# Tuning a minibinder against a Bacteroidales phage protein

The target is a phage protein from Bacteroidales, or possibly one domain of it.

Target sequence: MSTIIRKQVNAFNWIEVNDFSKIINRKKYDTATAELLLWEYIDTEKSEIAEWGYHKAVFLFQKKNGEFFSYMVGFDSLHIDNFLLITRHQLTPLSENETKDFVEKYGDGEDYEKIFGEVEE

The starting design is an 88-residue minibinder: SELEEEFEEVERIIKKIAEYLVRKFKGDDPSHLSVEVKVEKTDEGYEIDAIVDYKGHRLESNVKVEEFVRNSILQAVADNIIEFLESL

Here is the predicted structure of the unmutated complex.
């Protein structure tokens, strides 16, 4: 059992997200063998994440063959042994455009240019 | 023993997790829930069995791990219970 991340995310909360794999359309998507390109912990009480709860972590991975996928994890406010309980997760293959949207939303300009190359102003 | 005490603690926490999840996902009283849990050491590591009965529906959760990592075990069992409750 290997772990994507194990981290204290604020004064009261720890998260631990283990590796996950899924087969979609006869292709394997595996966080343990893919490259983690960026991730973000989102602690918001805003309604746009109500379906996923108040806390989530989002991860962007790239397979060795160049394909992208996201892994999203929703946390409950309940703690199990100091870690937030995970109540929802979803692995989603991404197109290039969906990946660009993901990086624009959760990363910064440096993240974008590292993944996709320099962009013109 | 310390190991037996740790197994009993994990078993107790799993029961509380199940009760919490019934309230959260079904909005229901845990009195409709029956949970039996057994943690054992095996030749290859550890085995956690949870039998969850909820309103006549039954989950038999089996988790096998090489190392006894408490949070990982608890989350793995919770995942199975959540999937079960969402299927109902």
């Amino acid at each position: 059992m290997s772990t994507i991340i194990r981290k204290q995310v604020n004064a009261f909360n720890w998260i631990e997200v283990n590796d996950f794999s899924k087969i979609i359309n006869r292709k394997k998507y595996d966080t343990a063998t893919a490259e983690l390109l960026l991730w973000e912990y989102i602690d918001t009480e805003k309604s746009e994440i109500a379906e996923w709860g108040y806390h989530k972590a989002v991860f962007l991975f790239q397979k060795k063959n160049g394909e992208f996928f996201s892994y999203m994890v929703g946390f409950d406010s309940l703690h199990i042994d100091n870690f937030l309980l995970i109540t929802r997760h979803q692995l989603t293959p991404l197109s290039e455009n969906e990946t660009k949207d993901f990086v624009e939303k959760y990363g910064d300009g440096e993240d974008y240019e590292k993944i996709f190359g320099e962009v013109e102003e | 023993s310390e190991l037996e005490e740790e197994f009993e603690e994990v078993e107790r926490i799993i029961k509380k997790i199940a009760e919490y999840l019934v309230r959260k996902f079904k909005g229901d009283d845990p009195s409709h829930l029956s949970v039996e849990v057994k943690v054992e050491k095996t030749d290859e590591g550890y085995e956690i069995d949870a039998i969850v009965d909820y309103k006549g529906h039954r989950l038999e959760s089996n988790v096998k791990v090489e190392e006894f990592v408490r949070n990982s075990i608890l989350q793995a069992v919770a995942d199975n219970i959540i999937e079960f409750l969402e299927s109902l």

The site on the target combines strand residues (Arg6, Trp14, Glu16, Asp76, Leu85, Ile86 and Thr87) with loop residues (Leu78 and Ile80 through Leu84). The binder meets this mix of hydrophobic and polar groups with two helices.

Each round mutates the best design so far. All structures and outcomes are computed, and none has been confirmed by experiment.

## Round 1: I17F

What happens when Ile17, on the binder's first helix, becomes phenylalanine?

Result: The variant is predicted to bind more weakly. Ile17 rests against target Ile80, whereas the phenylalanine version cannot be placed reliably. The ring may be too bulky here.

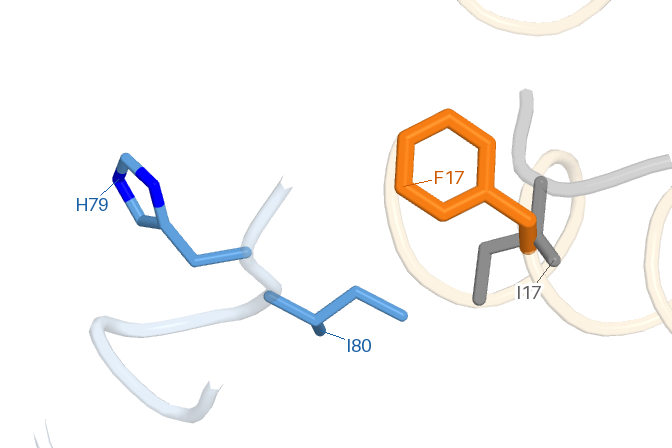
I17F with target His79 and Ile80, showing the old side chain in gray, the new one in orange and target residues in blue. Dashes in these pictures mark polar contacts in a single prediction; some don't hold up in repeat predictions, and the text doesn't count them.

## Round 2: I17P+L21R+R70Y+S72K

How does the binder respond to two mutations on each helix?

Result: The set is predicted to impair binding. Originally, binder Ile17 touches target Ile80, Leu21 and Arg70 graze target Leu85 and Asp81, and Ser72 hydrogen-bonds to target Glu16. The new complex is uncertain. Proline can disrupt a helix, but no single mutation can be blamed.

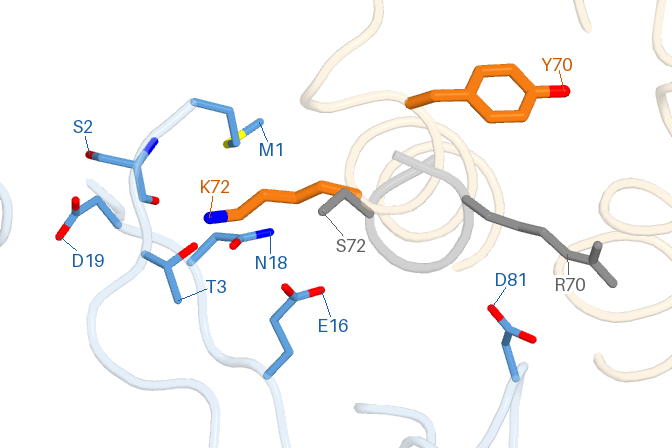
S72K and R70Y overlaid on the earlier pose, with target Glu16 and Asp81.

## Round 3: S72Q

What does glutamine do in place of Ser72 on the binder's second helix?

Result: This design is predicted to bind much more tightly. Gln72 keeps the hydrogen bond to target Glu16 and now also lies against that residue and target Met1. Its extra length probably supplies contact that serine cannot. S72Q is carried forward.

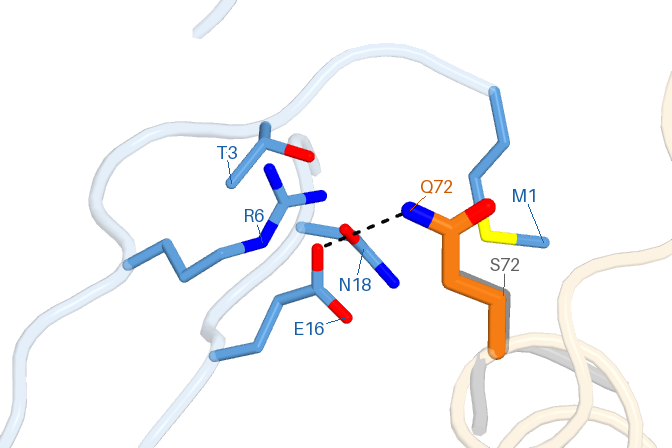
S72Q with target Met1, Arg6 and Glu16.

## Round 4: L21H

Can histidine stand in for Leu21 on the binder's first helix?

Result: Binding is predicted to be severely impaired. Leu21 only brushes target Leu85 and Thr87, yet with histidine the binder finds no convincing placement. A polar ring may be poorly suited to the space beside target Leu85.

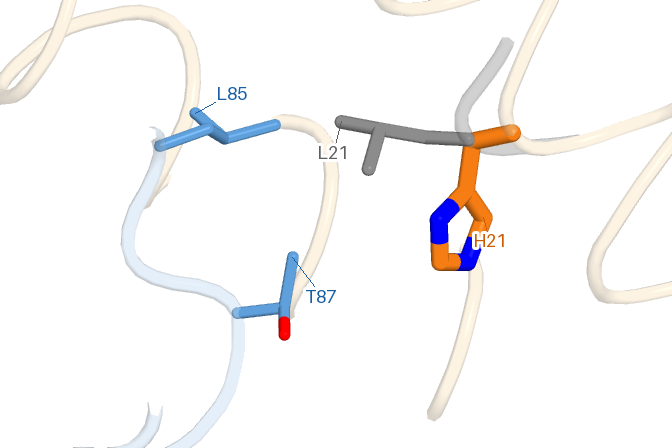
L21H overlaid on the earlier pose, with target Leu85 and Thr87.

## Round 5: F25W+N71L+Q72E+Q75E

What if the first helix gains a tryptophan while three amides on the second are replaced?

Result: The variant is predicted to bind far more weakly. Beforehand, binder Phe25 touches target Thr87, Asn71 and Gln72 hydrogen-bond to target Glu16, and Gln75 bonds to the backbone of target Ile86. No dependable arrangement emerges afterward. The new acids might repel target Glu16, though their effect is not isolated.

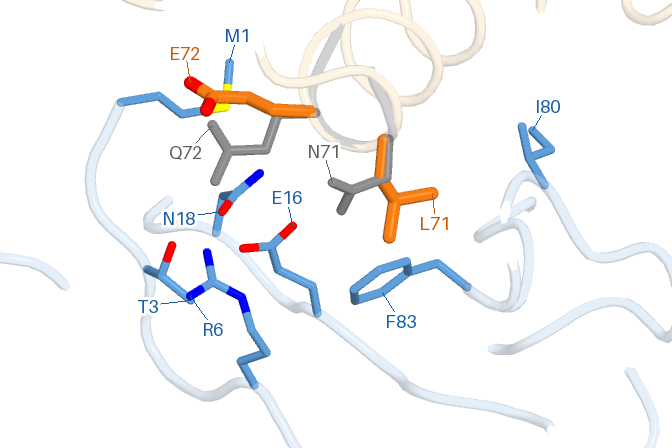
N71L and Q72E overlaid on the earlier pose, with target Glu16 and Phe83.

## Round 6: Y20H+R70Q+Q72E+Q75H

How do four polar replacements across the two helices fare?

Result: Together they are predicted to impair binding sharply. In the best design so far, Tyr20 hydrogen-bonds to target Asp76, Arg70 forms a salt bridge with target Asp81, and the two glutamines engage target Glu16 and Ile86. The variant's position is too uncertain to show which contacts survive.

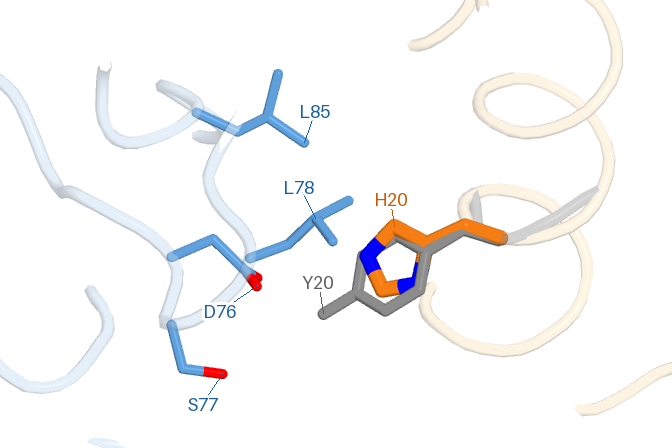
Y20H overlaid on the earlier pose, with target Asp76, Leu78 and Leu85.

## Round 7: Q75I

What follows when Gln75 alone, on the binder's second helix, becomes isoleucine?

Result: Much weaker binding is predicted, with no clear docking arrangement. Gln75 both leans on target Ile86 and hydrogen-bonds to its backbone. An isoleucine side chain cannot make that bond, which suggests that the amide matters.

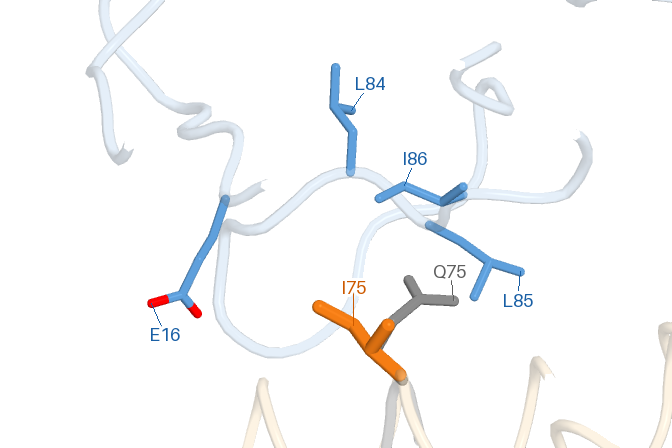
Q75I overlaid on the earlier pose, with target Leu84, Leu85 and Ile86.

## Round 8: I82L

Does it matter whether position 82, on the binder's second helix, holds isoleucine or leucine?

Result: Leucine is predicted to impair binding. Either residue touches target Thr87, but binder Lys24 loses its own contact with that threonine. The altered branching may shift nearby packing.

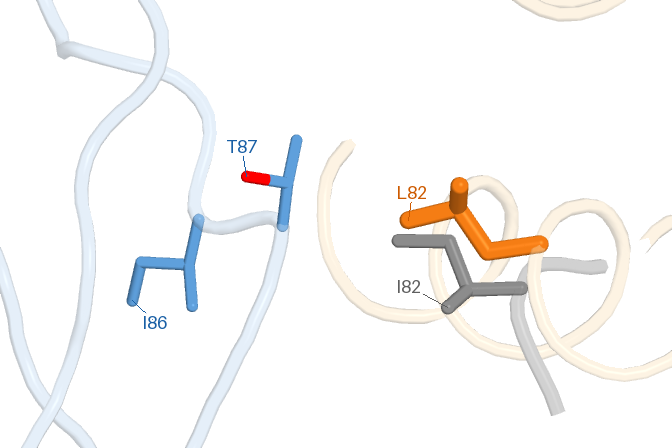
I82L with target Ile86 and Thr87.

## Round 9: I17K

How does a positive charge fare at binder position 17?

Result: The lysine variant is predicted to bind far more weakly. Isoleucine sits against target Ile80, while lysine leaves the complex poorly defined. Taken with I17F, this suggests that the hydrophobic loop prefers a compact, nonpolar partner.

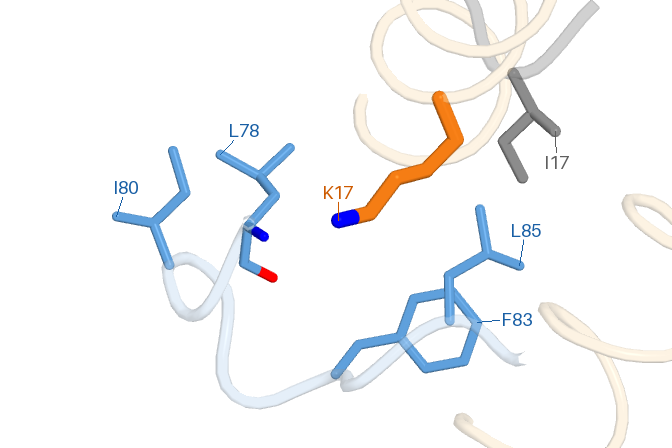
I17K with target Leu78, Ile80, Phe83 and Leu85.

## Round 10: Y20W

What does a larger ring do in place of Tyr20 on the binder's first helix?

Result: Tryptophan is predicted to impair binding greatly. It retains tyrosine's packing against target Asp76, Leu78 and Leu85 and even reaches Thr87, but the hydrogen bond to Asp76 disappears. Extra surface apparently cannot replace that bond.

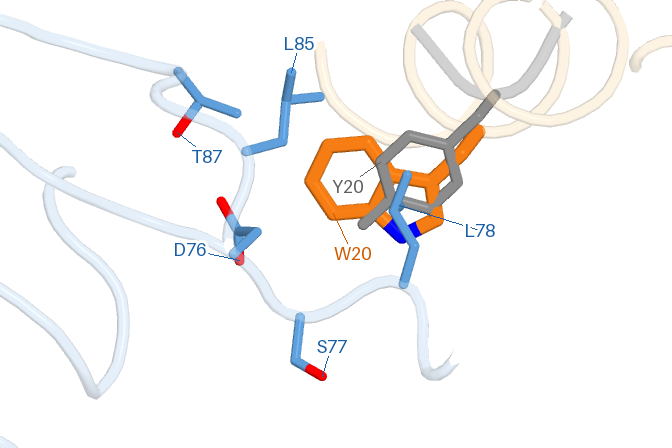
Y20W with target Asp76, Leu78, Leu85 and Thr87.

## Round 11: E6K+R12E+Y20H+K38S

What comes of two charge reversals and a histidine on the first helix, plus a serine on the first strand?

Result: The combination is predicted to bind much more tightly, and all four mutations join the best design so far. Binder His20 preserves the hydrogen bond to target Asp76 and the packing against Asp76 and Leu78, but leaves Leu85. Binder Leu21 now settles against that leucine, and binder Ile17 switches from target Ile80 to Phe83.

Binder positions 6, 12 and 38 make no lasting target contact before or after. The smaller ring may let the helix reseat, but the gain cannot be assigned to Y20H, which also appears in round 6.

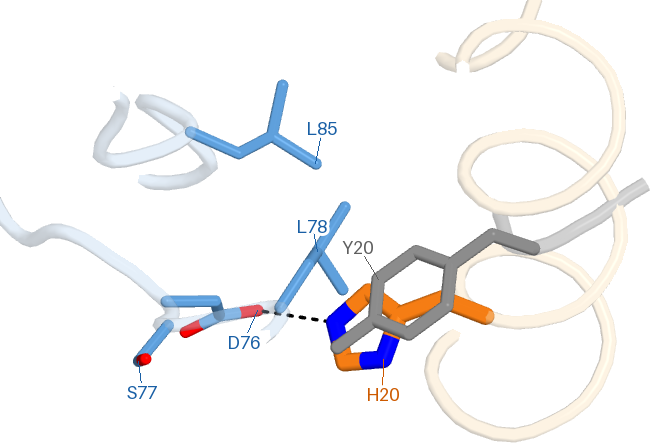
Y20H with target Asp76, Leu78 and Leu85.

## Round 12: R70H+N71Q+Q75S+I82L

What happens when four mutations all fall on the second helix?

Result: A large loss of binding is predicted. Binder Arg70, Asn71 and Gln75 start out hydrogen-bonded to the backbone of target Asp81, Asn82 and Ile86, respectively, with binder Ile82 against target Thr87. The variant has no trustworthy placement, perhaps because backbone bonds depend on side-chain length.

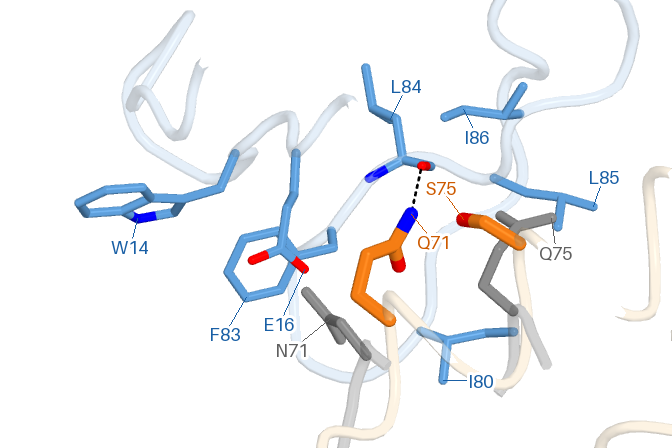
N71Q and Q75S with target Glu16, Phe83 and Ile86.

## Round 13: K24E

What is the effect of reversing the charge of Lys24 on the binder's first helix?

Result: The design is predicted to bind much more weakly. Lys24 forms a salt bridge with target Asp76 and touches Thr87, although it lies near the target's positive Arg88. Glutamate instead puts negative charge beside Asp76, probably turning attraction into repulsion. Binder Ile17 and Leu21 also lose their contacts with target Phe83 and Leu85.

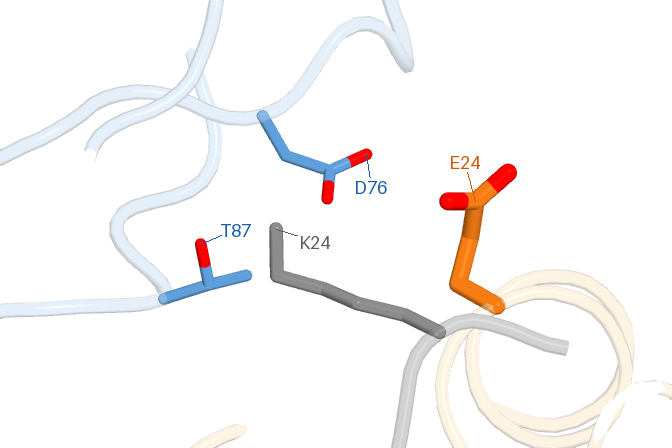
K24E with target Asp76 and Thr87.

## Round 14: K24R+Q75D+D79S+I82M

How does arginine at binder position 24 fare alongside three mutations on the second helix?

Result: This set is predicted to impair binding heavily, and its fit on the target is unresolved. It alters the binder's partners for target Asp76, Ile86 and Thr87, including Asp79, which only skims Ile86. Arginine preserves the charge, so losing binder Gln75 is a plausible but unproven cause.

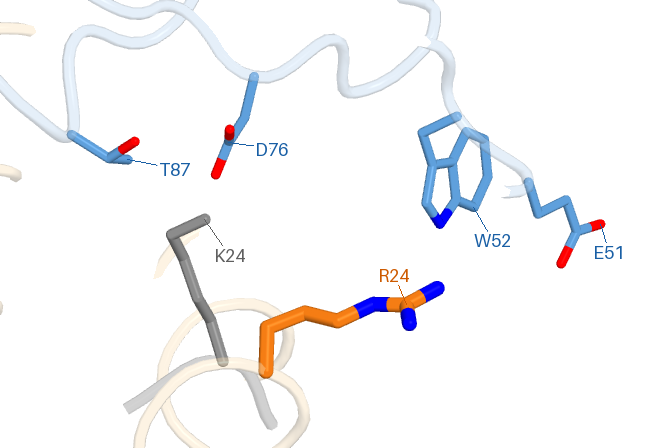
K24R overlaid on the earlier pose, with target Asp76 and Thr87.

## Round 15: R70T

What if Arg70, on the binder's second helix, shrinks to threonine?

Result: Predicted binding is essentially unchanged, and Arg70 stays. Arginine hydrogen-bonds to the backbone of target Asp81, while threonine makes no persistent contact. That bond seems to contribute little.

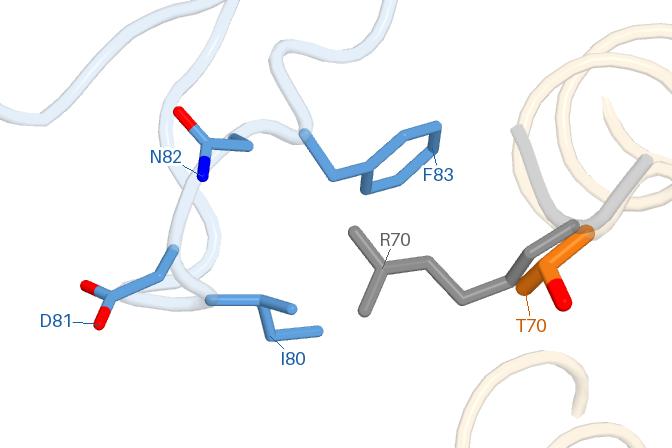
R70T with target Ile80, Asp81, Asn82 and Phe83.

## Round 16: Q72R

What does arginine do in place of binder Gln72?

Result: It is predicted to improve binding and is kept. Arg72 still lies against target Glu16, with a salt bridge replacing glutamine's hydrogen bond. That attraction appears to outweigh the nearby positive charge of target Arg6.

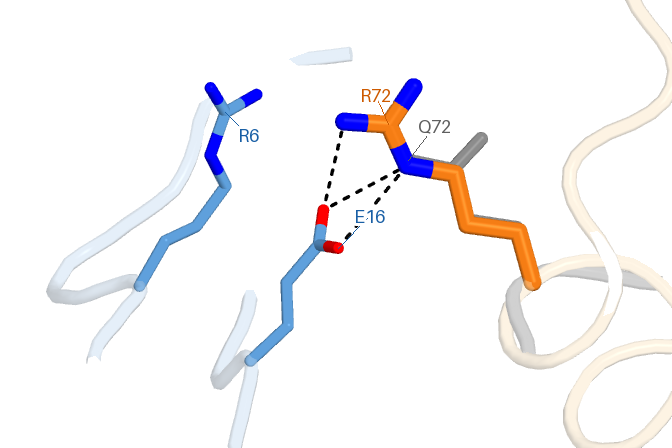
Q72R with target Arg6 and Glu16.

## The final design: E6K+R12E+Y20H+K38S+S72R

The overall best comes from round 16 and is predicted to bind far more tightly than the start, with a confidently modelled interface.

Final sequence: SELEEKFEEVEEIIKKIAEHLVRKFKGDDPSHLSVEVSVEKTDEGYEIDAIVDYKGHRLESNVKVEEFVRNRILQAVADNIIEFLESL

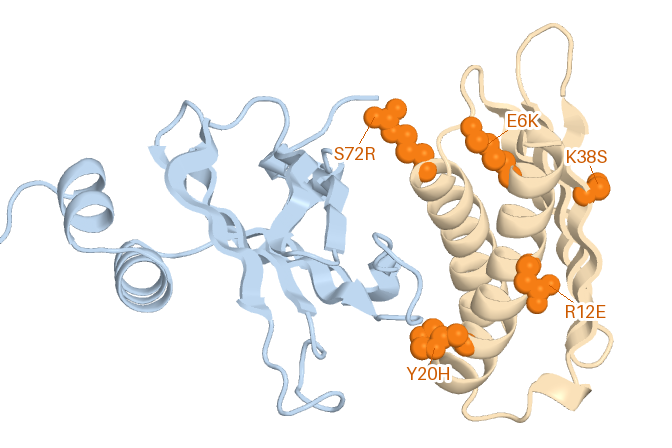
The final complex, with the target in pale blue, the binder in pale orange and side chains that differ from the start as orange spheres.

## What this target wants

The predictions favor partners for two target acids. Asp76 pairs with a hydrogen-bonding ring at binder position 20, here histidine, and with lysine at 24. Glu16 suits a long hydrogen-bond donor at binder position 72, with arginine ahead of glutamine and glutamine ahead of serine.

They also favor aliphatic side chains at binder positions 17 and 21, facing target Leu78, Phe83 and Leu85, and glutamine at 75 to reach the backbone of target Ile86. Binder Ile13, Phe25, Asn71 and Leu74 add contacts but are not tested individually. Isoleucine is preferred to leucine at binder position 82, while 70 tolerates threonine.

On the binder, the predictions argue against phenylalanine or lysine at 17, tryptophan at 20, histidine at 21, negative charge at 24 and giving up the amide at 75.